# Reading an antibody interface on a plasmid stabilization protein

The surface this antibody covers combines two strands, the end of a helix and nearby loops, with hydrophobic side chains lying among charged ones. It belongs to a plasmid stabilization system protein from unclassified Candidatus Peregrinibacteria, of which the sequence may be one domain.

Target: MDKIQKFLLKLNTANRITLLEALNDVKALNLEKYDIKQLQGFRSIFRLRKGKIRIIFRKDGDIGTLLDISYRKDAYRK

Starting antibody Fv: VH: QVQLVQSGAEVKKPGESVKVSCKASGYTFTDYGMHWVRQAPGQGLEWMGWINPSSGSTQYNEKFKGRVTITADKSTSTAYMELSSLRSEDTAVYYCARRDDDTVYWGQGTTVTVSS VL: DIQMTQSPSSLSASVGDRVTITCKASQNIYKYLAWYQQKPGKAPKLLISSASSLQSGVPSRFSGSGSGTDFTLTISSLQPEDFATYFCQQLFTRRWTFGQGTKVEIK

Folding the sequences together gives this model.
């Protein structure tokens, strides 16, 4: 079970659905509805934010390649 | 050296279907997606859909969903676009296109004429 | 969808004129913008990629500028072979969208 699948299993149902939709949209480069920022110093690497979830991906022509996923830990570290 | 060679012009009647082929050469066919775009006479370009030739995964413009089917044959390095239930407004030039980073390679276009 | 608004829709110009065509995206597409020339009965010819990168074999009188949402194609001195339709394309998303085109005609 890879890191993404283990991360998904830790989420509640609503957050898991939200993340899965965002992951599919990244792969399909369906980016219009997301908070997207280009990473400084990288021409084709972007950060997507959705709620508490951050996805780092590379735009490879027609495909988005997932590089990393993280949770905004500061929002939960109290 | 990248080449996309499309099938020849087609004349169809309303209600028929058309299947346009796009044979790729000069690159590894399964490494790049294939787009289909059309242009009606005197009109702009309109994206129809896309296929990943490796997985067979597709994505369609909702305008054409239900009438367009995009396929790929890895053994012949050929992509296909089939448009069913043709109408006169489907008269257009149909292009296949492949993207590599910032470069786009276009097929020569296939004229499809739908008339009574 | 990311909408591409191109202006003008047509223009009349003389050989030697400076021609400027603009394209505006409905959201940030960074530099994922291409410019094409198209003549009747022909496939689109790529002129400019990445907003400003001139394609091999394209005359240096063609140039592109801009990023984000506002982009410009410039022909510094129009030649007889430049009478054609020009359009932009965004490549930020997989679903491509195109400007409506600008027809450049002889005055």
């Amino acid at each position: 079970m890879d890191k993404i699948q283990k991360f998904l299993l830790k989420l509640n149902t609503a957050n898991r659905i939200t993340l899965l939709e965002a992951l599919n949209d990244v792969k399909a480069l369906n980016l219009e509805k997301y908070d997207i920022k280009q990473l400084q110093g990288f021409r084709s690497i972007f950060r997507l934010r959705k709620g508490k979830i951050r996805i780092i991906f590379r735009k490879d022509g027609d495909i988005g390649t997932l590089l990393d996923i993280s949770y905004r830990k500061d929002a939960y570290r109290k | 050296q990248v080449q996309l060679v499309q099938s020849g012009a087609e004349v169809k009647k309303p209600g028929e279907s058309v299947k346009v082929s796009c044979k790729a050469s000069g690159y590894t066919f399964t490494d790049y997606g294939m787009h289909w775009v059309r242009q009606a006479p005197g009109q702009g370009l309109e994206w129809m859909g896309w296929i990943n030739p490796s997985s067979g995964s597709t994505q369609y413009n909702e305008k054409f969903k239900g009438r367009v089917t995009i396929t790929a044959d890895k053994s012949t390095s050929t992509a296909y676009m089939e448009l069913s239930s043709l109408r006169s407004e489907d008269t257009a030039v149909y292009y296949c296109a492949r993207r590599d980073d910032d470069t786009v390679y276009w097929g020569q276009g296939t004229t499809v004429t739908v008339s009574s | 969808d990311i909408q591409m608004t191109q202006s003008p829709s047509s223009l009349s110009a003389s050989v030697g004129d400076r021609v400027t065509i603009t394209c505006k995206a409905s959201q940030n597409i960074y530099k994922y913008l291409a410019w094409y020339q198209q003549k009747p009965g022909k496939a689109p010819k790529l002129l400019i990629s990445s907003a400003s990168s001139l394609q091999s074999g394209v005359p240096s009188r063609f140039s592109g500028s801009g990023s984000g949402t506002d982009f410009t194609l410039t022909i510094s001195s129009l030649q007889p072979e430049d009478f054609a339709t020009y359009f932009c394309q965004q490549l930020f998303t997989r679903r491509w969208t195109f400007g409506q085109g600008t027809k450049v005609e002889i005055k």

Numbering is sequential along each chain, and antibody residues are marked heavy or light. All structures and binding changes come from computer modelling of the interface, and none is measured. Each candidate makes one swap in the template, the best design so far.

## Light Phe92 to Ile

Light Phe92, in CDR-L3, rests against target Leu31, Phe46 and Lys59, and its backbone hydrogen-bonds to that lysine. Can a branched aliphatic side chain do the same job?

Prediction: a loss. The antibody docks differently, with the isoleucine against target Phe42 and Ile45 and its backbone bonded to target Arg58. Its shape may suit the original site poorly.

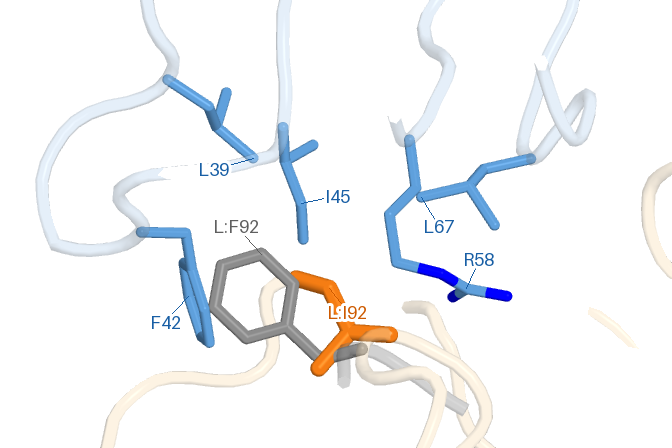
Light Phe92 (gray) to Ile (orange), with the old binder laid onto the new pose near target Phe42, Ile45 and Arg58 (blue). These views use one predicted model apiece and draw its polar contacts as dashes; a bond that most other predictions lack is treated as absent in the text.

## Heavy Gly33 to Ala

Heavy Gly33, in CDR-H1, only grazes target Asp62. What does adding a methyl group do?

Prediction: a large loss, with no reliable binding pose. There may be little room beside the aspartate, or the loop may need glycine's flexibility.

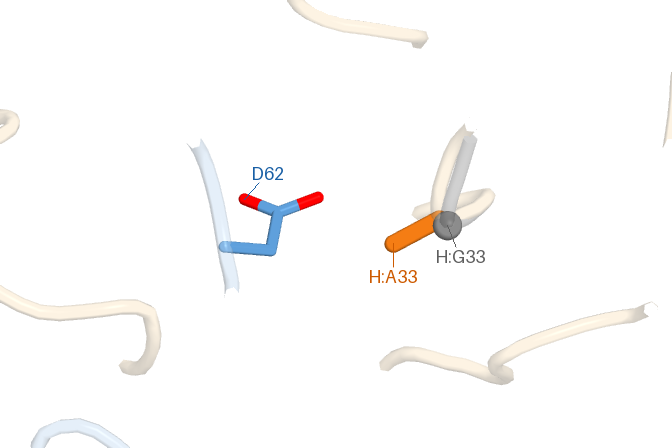
Heavy Gly33 to Ala near target Asp62, with the variant laid onto the earlier pose.

## Light Phe92 to Met

Methionine is hydrophobic and flexible. Can it replace the ring of light Phe92 against target Leu31, Phe46 and Lys59?

Prediction: the loss is large, and the model cannot place the antibody with confidence. This template may rely on the rigid ring to settle its pose.

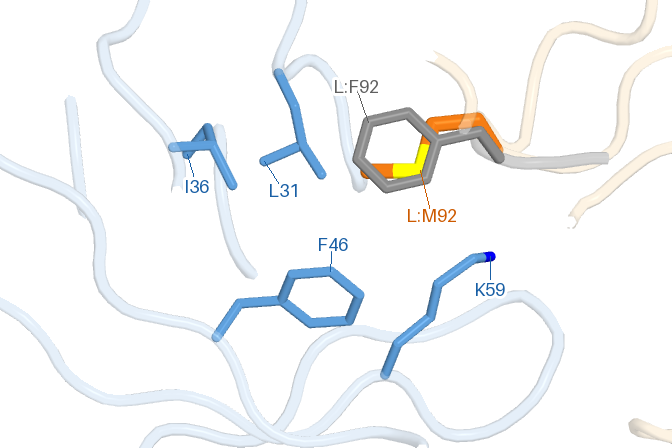
Light Phe92 to Met with target Leu31, Phe46 and Lys59.

## Light Tyr30 to Asn

Light Tyr30, in CDR-L1, lies against target Gln38 and Phe46 and hydrogen-bonds to the backbone of target Ile36. Is a small polar side chain enough?

Prediction: a large loss, and no dependable pose. Asparagine can still form hydrogen bonds, but probably lacks the reach and surface to cover this strand.

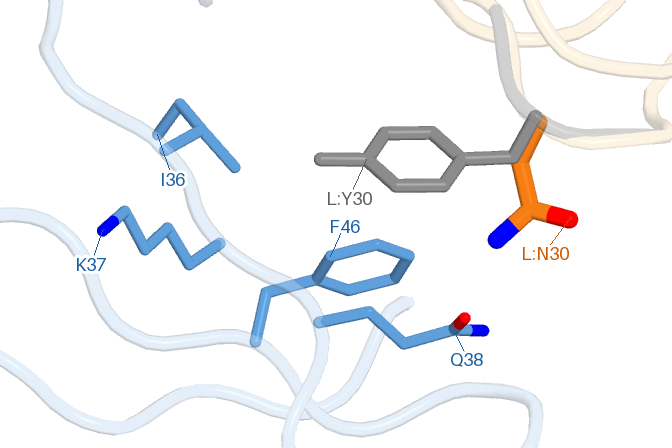
Light Tyr30 to Asn near target Ile36, Gln38 and Phe46, with the variant laid onto the earlier pose.

## Light Tyr30 to Ile

What if light Tyr30 meets target Ile36, Gln38 and Phe46 as a purely hydrophobic isoleucine instead?

Prediction: a loss, milder than with asparagine, though the pose is again uncertain. Hydrophobic bulk seems to replace only part of what a flat ring supplies.

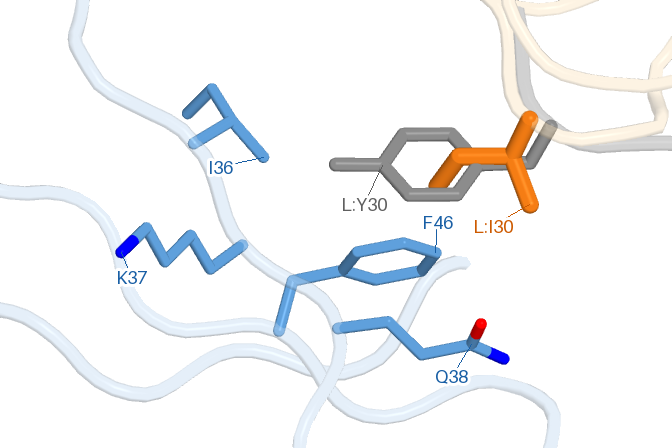
Light Tyr30 to Ile with target Ile36, Gln38 and Phe46.

## Heavy Trp50 to Val

Heavy Trp50, in CDR-H2, both presses against target Asp62 and hydrogen-bonds to it. How does the much smaller valine fare?

Prediction: this swap brings a large loss and leaves the docking unresolved. Valine has neither the indole's broad face nor its hydrogen-bond donor, and either could matter.

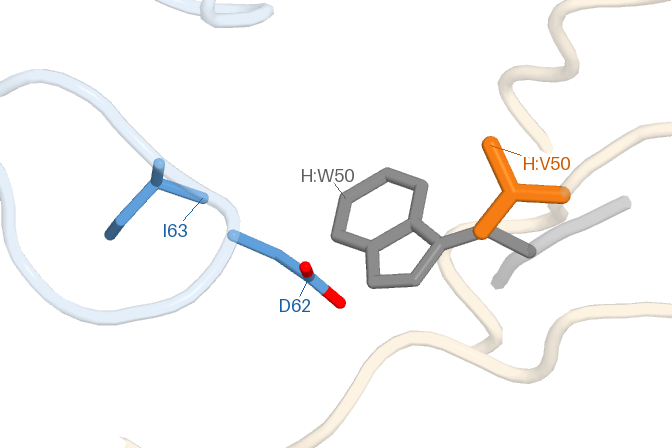
Heavy Trp50 to Val with target Asp62 and Ile63.

## Heavy Asp100 to Ser

Heavy Asp100 sits in CDR-H3 without a steady target contact. Does removing its charge matter?

Prediction: essentially no change. Serine makes no lasting contact either, which probably explains the indifference. The template keeps its aspartate.

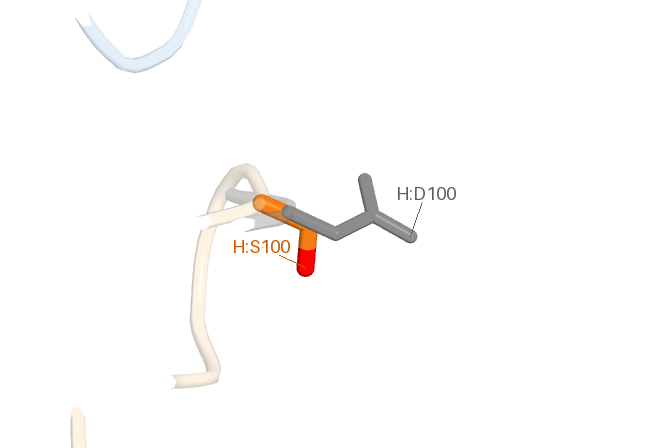
Heavy Asp100 to Ser, with no target residue close enough to draw.

## Heavy Gly33 to Leu

Heavy Gly33 just brushes target Asp62. Could a longer side chain make useful contact there?

Prediction: a large loss, with no trustworthy pose. As with alanine, crowding or a disturbed loop is a plausible cause.

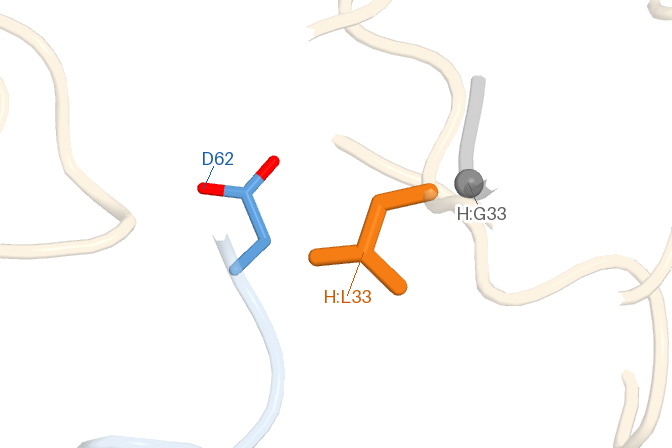
Heavy Gly33 to Leu with target Asp62.

## Light Lys31 to Asp

Light Lys31, in CDR-L1, has no stable partner on the target. What follows from reversing its charge?

Prediction: a gain. The aspartate lies against target Arg43 and forms a salt bridge with it. Heavy Asp102 now also pairs with that arginine, while light Tyr30 adds packing on target Lys37 and a hydrogen bond to the backbone of target Gln38. The likely reason is that an attractive charge replaces one that kept the arginine away. Light Asp31 joins the template.

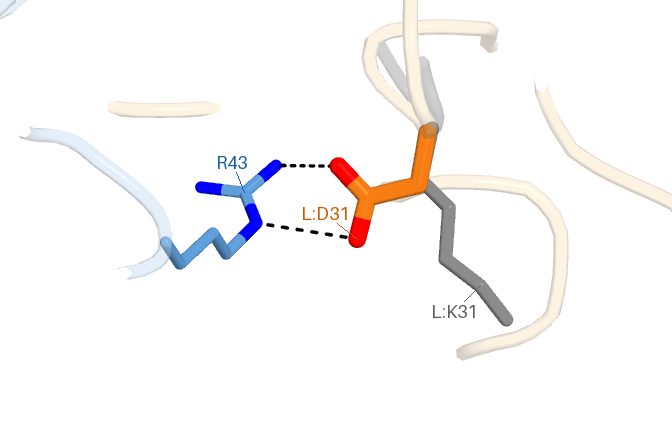
Light Lys31 to Asp with target Arg43.

## Light Phe92 to Asp

Light Phe92 touches target Lys59 as well as Leu31 and Phe46. Could an acid take advantage of that lysine?

Prediction: a large loss, and no convincing pose emerges. Burying a charge against leucine and phenylalanine probably costs more than the lysine could repay.

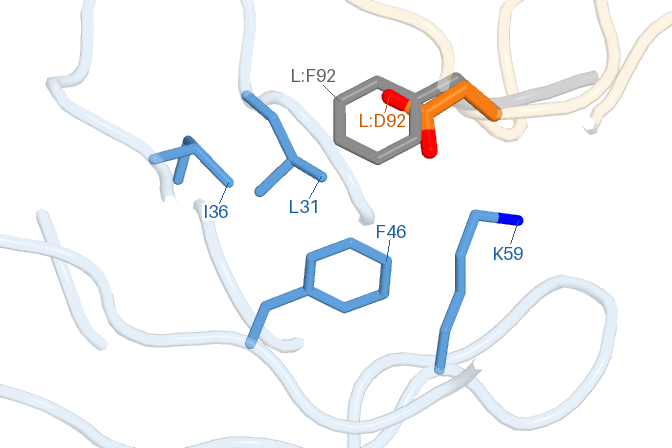
Light Phe92 to Asp near target Leu31, Phe46 and Lys59, with the variant laid onto the earlier pose.

## Light Tyr32 to Glu

In this template, light Tyr32 of CDR-L1 contacts target Arg43, Phe46 and Lys59 and hydrogen-bonds to the arginine's backbone. Does glutamate suit a place between two positive charges?

Prediction: the swap gives a large loss. Glutamate forms a salt bridge with target Lys59, but the tyrosine's packing and hydrogen bond are gone. Light Tyr30 picks up target Ile36 yet loses its bond to target Gln38, and light Phe92 loses its backbone bond to target Lys59. The salt bridge apparently cannot make up for the ring and its support of its neighbours.

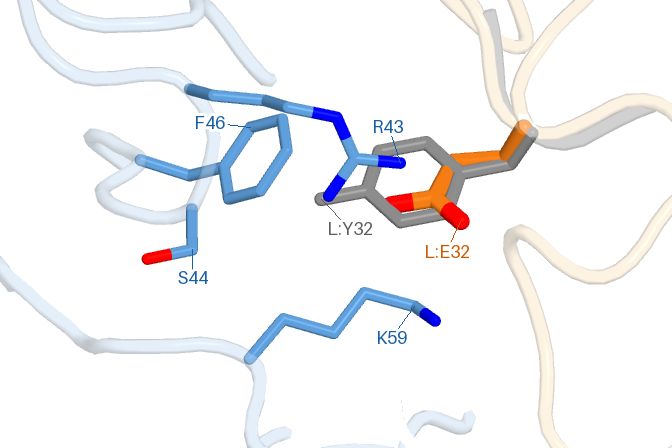
Light Tyr32 to Glu with target Arg43, Phe46 and Lys59.

## Light Tyr32 to Leu

Can a hydrophobic leucine stand in for light Tyr32 against target Arg43, Phe46 and Lys59?

Prediction: another large loss. Leucine touches only target Lys59. Light Phe92 trades target Phe46 and Lys59 for packing on Ile36, and light Tyr30 gains a bond to the backbone of target Lys37. Both replacements suggest that tyrosine's span helps organize this whole cluster.

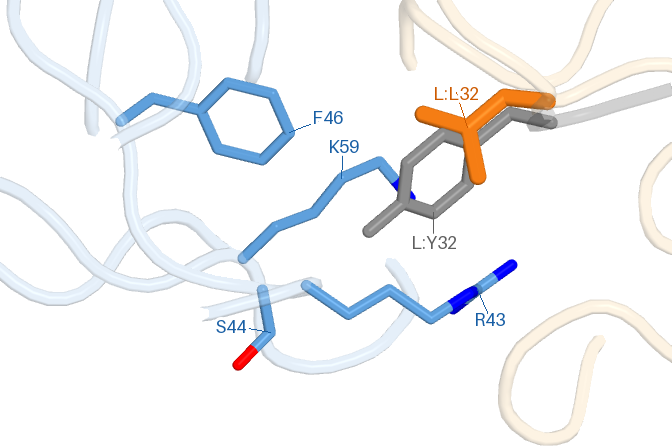
Light Tyr32 to Leu with target Arg43, Phe46 and Lys59.

## Light Asp31 to Tyr

Light Asp31 holds target Arg43 through packing and a salt bridge. Would an aromatic ring serve as well?

Prediction: a large loss. Tyrosine touches the arginine and hydrogen-bonds to it, but the salt bridge disappears. Light Tyr32 stops packing on target Arg43, and light Tyr30 on target Lys37. A compact negative charge seems to be what this position needs.

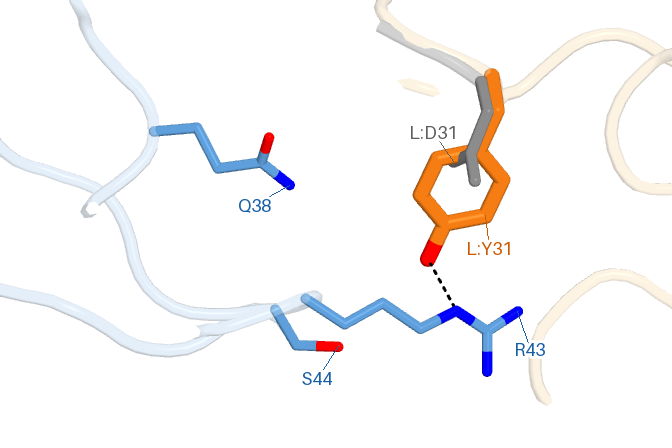
Light Asp31 to Tyr with target Gln38 and Arg43.

## Light Phe92 to Met, alongside light Asp31

Light Phe92 still meets target Leu31, Phe46 and Lys59. What does methionine do now that the template carries light Asp31?

Prediction: little difference either way. Methionine packs against target Phe46 and Lys59, without the Leu31 contact or the backbone bond, and light Tyr30 lets go of target Lys37. The added hold on target Arg43 may steady the pose enough to tolerate a swap that was costly before. Phenylalanine stays.

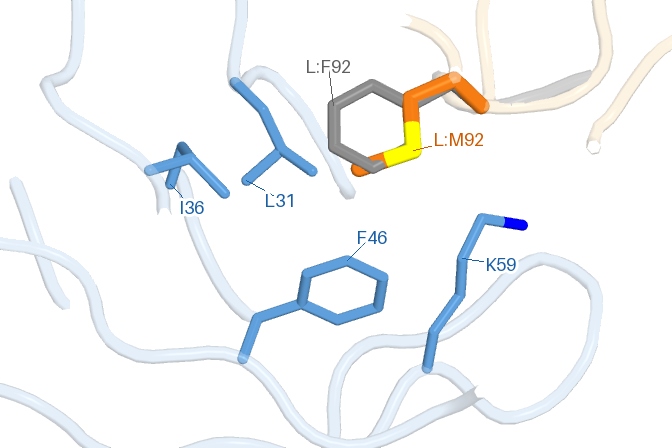
Light Phe92 to Met with target Leu31, Phe46 and Lys59.

## Heavy Gly33 to Leu, alongside light Asp31

Heavy Gly33 remains in glancing contact with target Asp62. How does leucine fare in this template?

Prediction: a large loss here too. Leucine reaches target Asp62, but heavy His35 no longer packs on that aspartate and heavy Trp50 loses hold of it entirely. Heavy Arg99 gains a salt bridge to it, and light Arg94 gains contacts with it and with the backbone of target Ala28. These evidently do not compensate, and the leucine appears to crowd out the original partners.

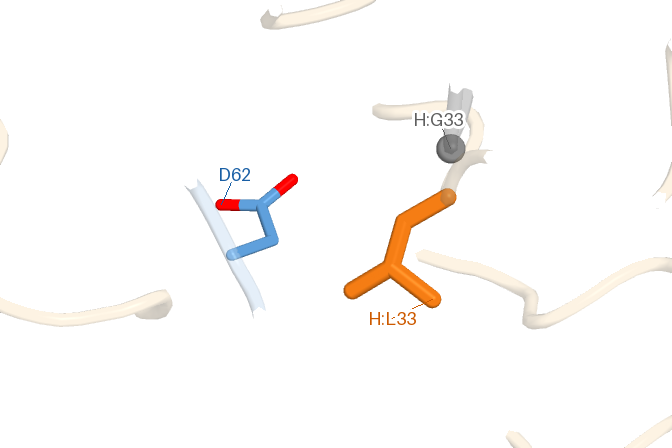
Heavy Gly33 to Leu with target Asp62.

## Light Tyr30 to Phe

Light Tyr30 now covers target Lys37, Gln38 and Phe46 and hydrogen-bonds to the backbones of target Ile36 and Gln38. What happens without its hydroxyl?

Prediction: a gain. The hydrogen bonds go, but the ring keeps its packing and extends it to target Ile36. Together with the asparagine and isoleucine results, this suggests that the ring is the valuable part, and that it may sit more snugly without a polar tip. Light Phe30 enters the template.

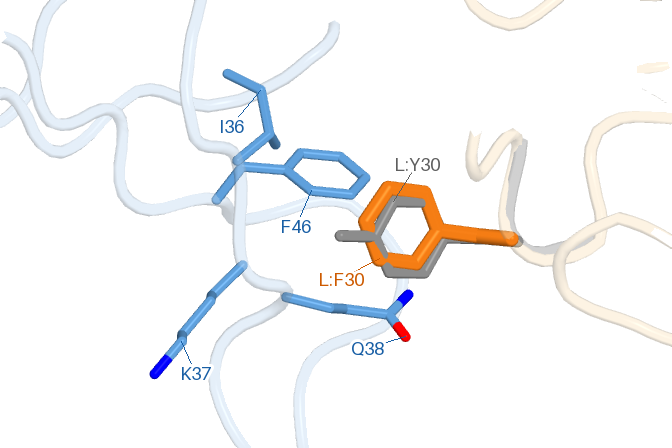
Light Tyr30 to Phe with target Ile36, Lys37, Gln38 and Phe46.

## Light Ser50 to Trp

Light Ser50, in CDR-L2, sits at the very edge of target Arg43. What does an indole do beside that arginine?

Prediction: a loss. Tryptophan does pack against target Arg43, but the arginine loses its salt bridge with heavy Asp102 and its packing with light Tyr32. The new contact seems to displace more useful ones.

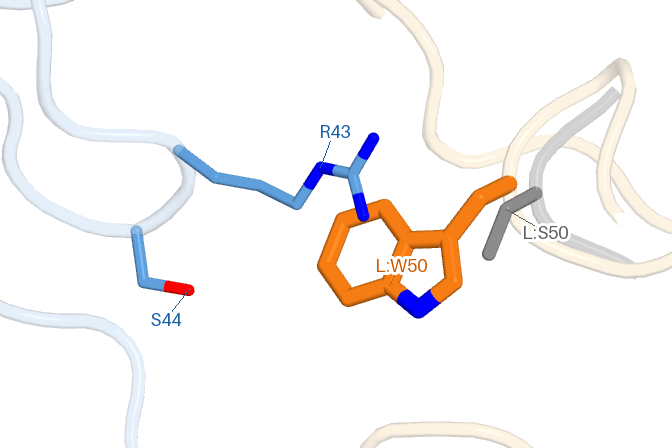
Light Ser50 to Trp with target Arg43 and Ser44.

## Heavy Trp50 to Arg

Heavy Trp50 lies against target Asp62 and hydrogen-bonds to it. Might a positive charge suit that acid better?

Prediction: a large loss, with no well-defined pose. Neither valine nor arginine replaces the indole, which points to its shape and precisely placed donor mattering more than charge.

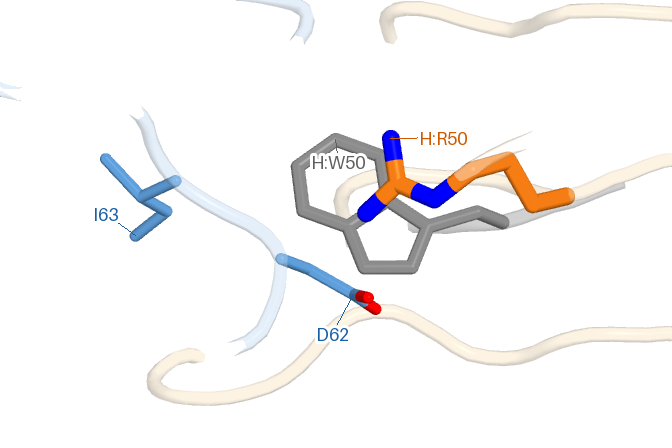
Heavy Trp50 to Arg with target Asp62 and Ile63.

## What this target wants

The best design carries light Lys31 to Asp and light Tyr30 to Phe. It shows a large predicted gain over the start, with a confidently modelled interface.

Final antibody Fv: VH: QVQLVQSGAEVKKPGESVKVSCKASGYTFTDYGMHWVRQAPGQGLEWMGWINPSSGSTQYNEKFKGRVTITADKSTSTAYMELSSLRSEDTAVYYCARRDDDTVYWGQGTTVTVSS VL: DIQMTQSPSSLSASVGDRVTITCKASQNIFDYLAWYQQKPGKAPKLLISSASSLQSGVPSRFSGSGSGTDFTLTISSLQPEDFATYFCQQLFTRRWTFGQGTKVEIK

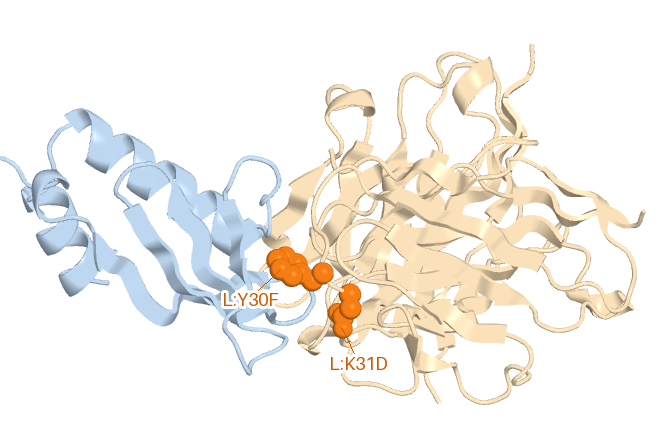
The final complex, with the target pale blue, the binder pale orange and the side chains that differ from the start as orange spheres.

The predictions favor an aromatic cluster around target Phe46. Light Phe30 covers the strand from target Ile36 to Gln38, light Tyr32 spans target Arg43 to Lys59, and light Phe92 reaches target Leu31. Methionine is tolerated at light position 92, but only in the template carrying light Asp31.

At target Arg43, they favor acidic partners, light Asp31 and heavy Asp102, with a small residue at light position 50. At target Asp62, they favor hydrogen bonds and packing from heavy His35 and Trp50, with glycine at heavy position 33 leaving room. Light Arg94 and the light-chain contacts with target Glu32 complete the interface, though no swap tests them.

The changes to avoid are replacing the interface rings with charged, small polar or branched side chains, and adding bulk beside target Arg43 or Asp62. In these predictions, a new contact tends to help only when the packing around it survives.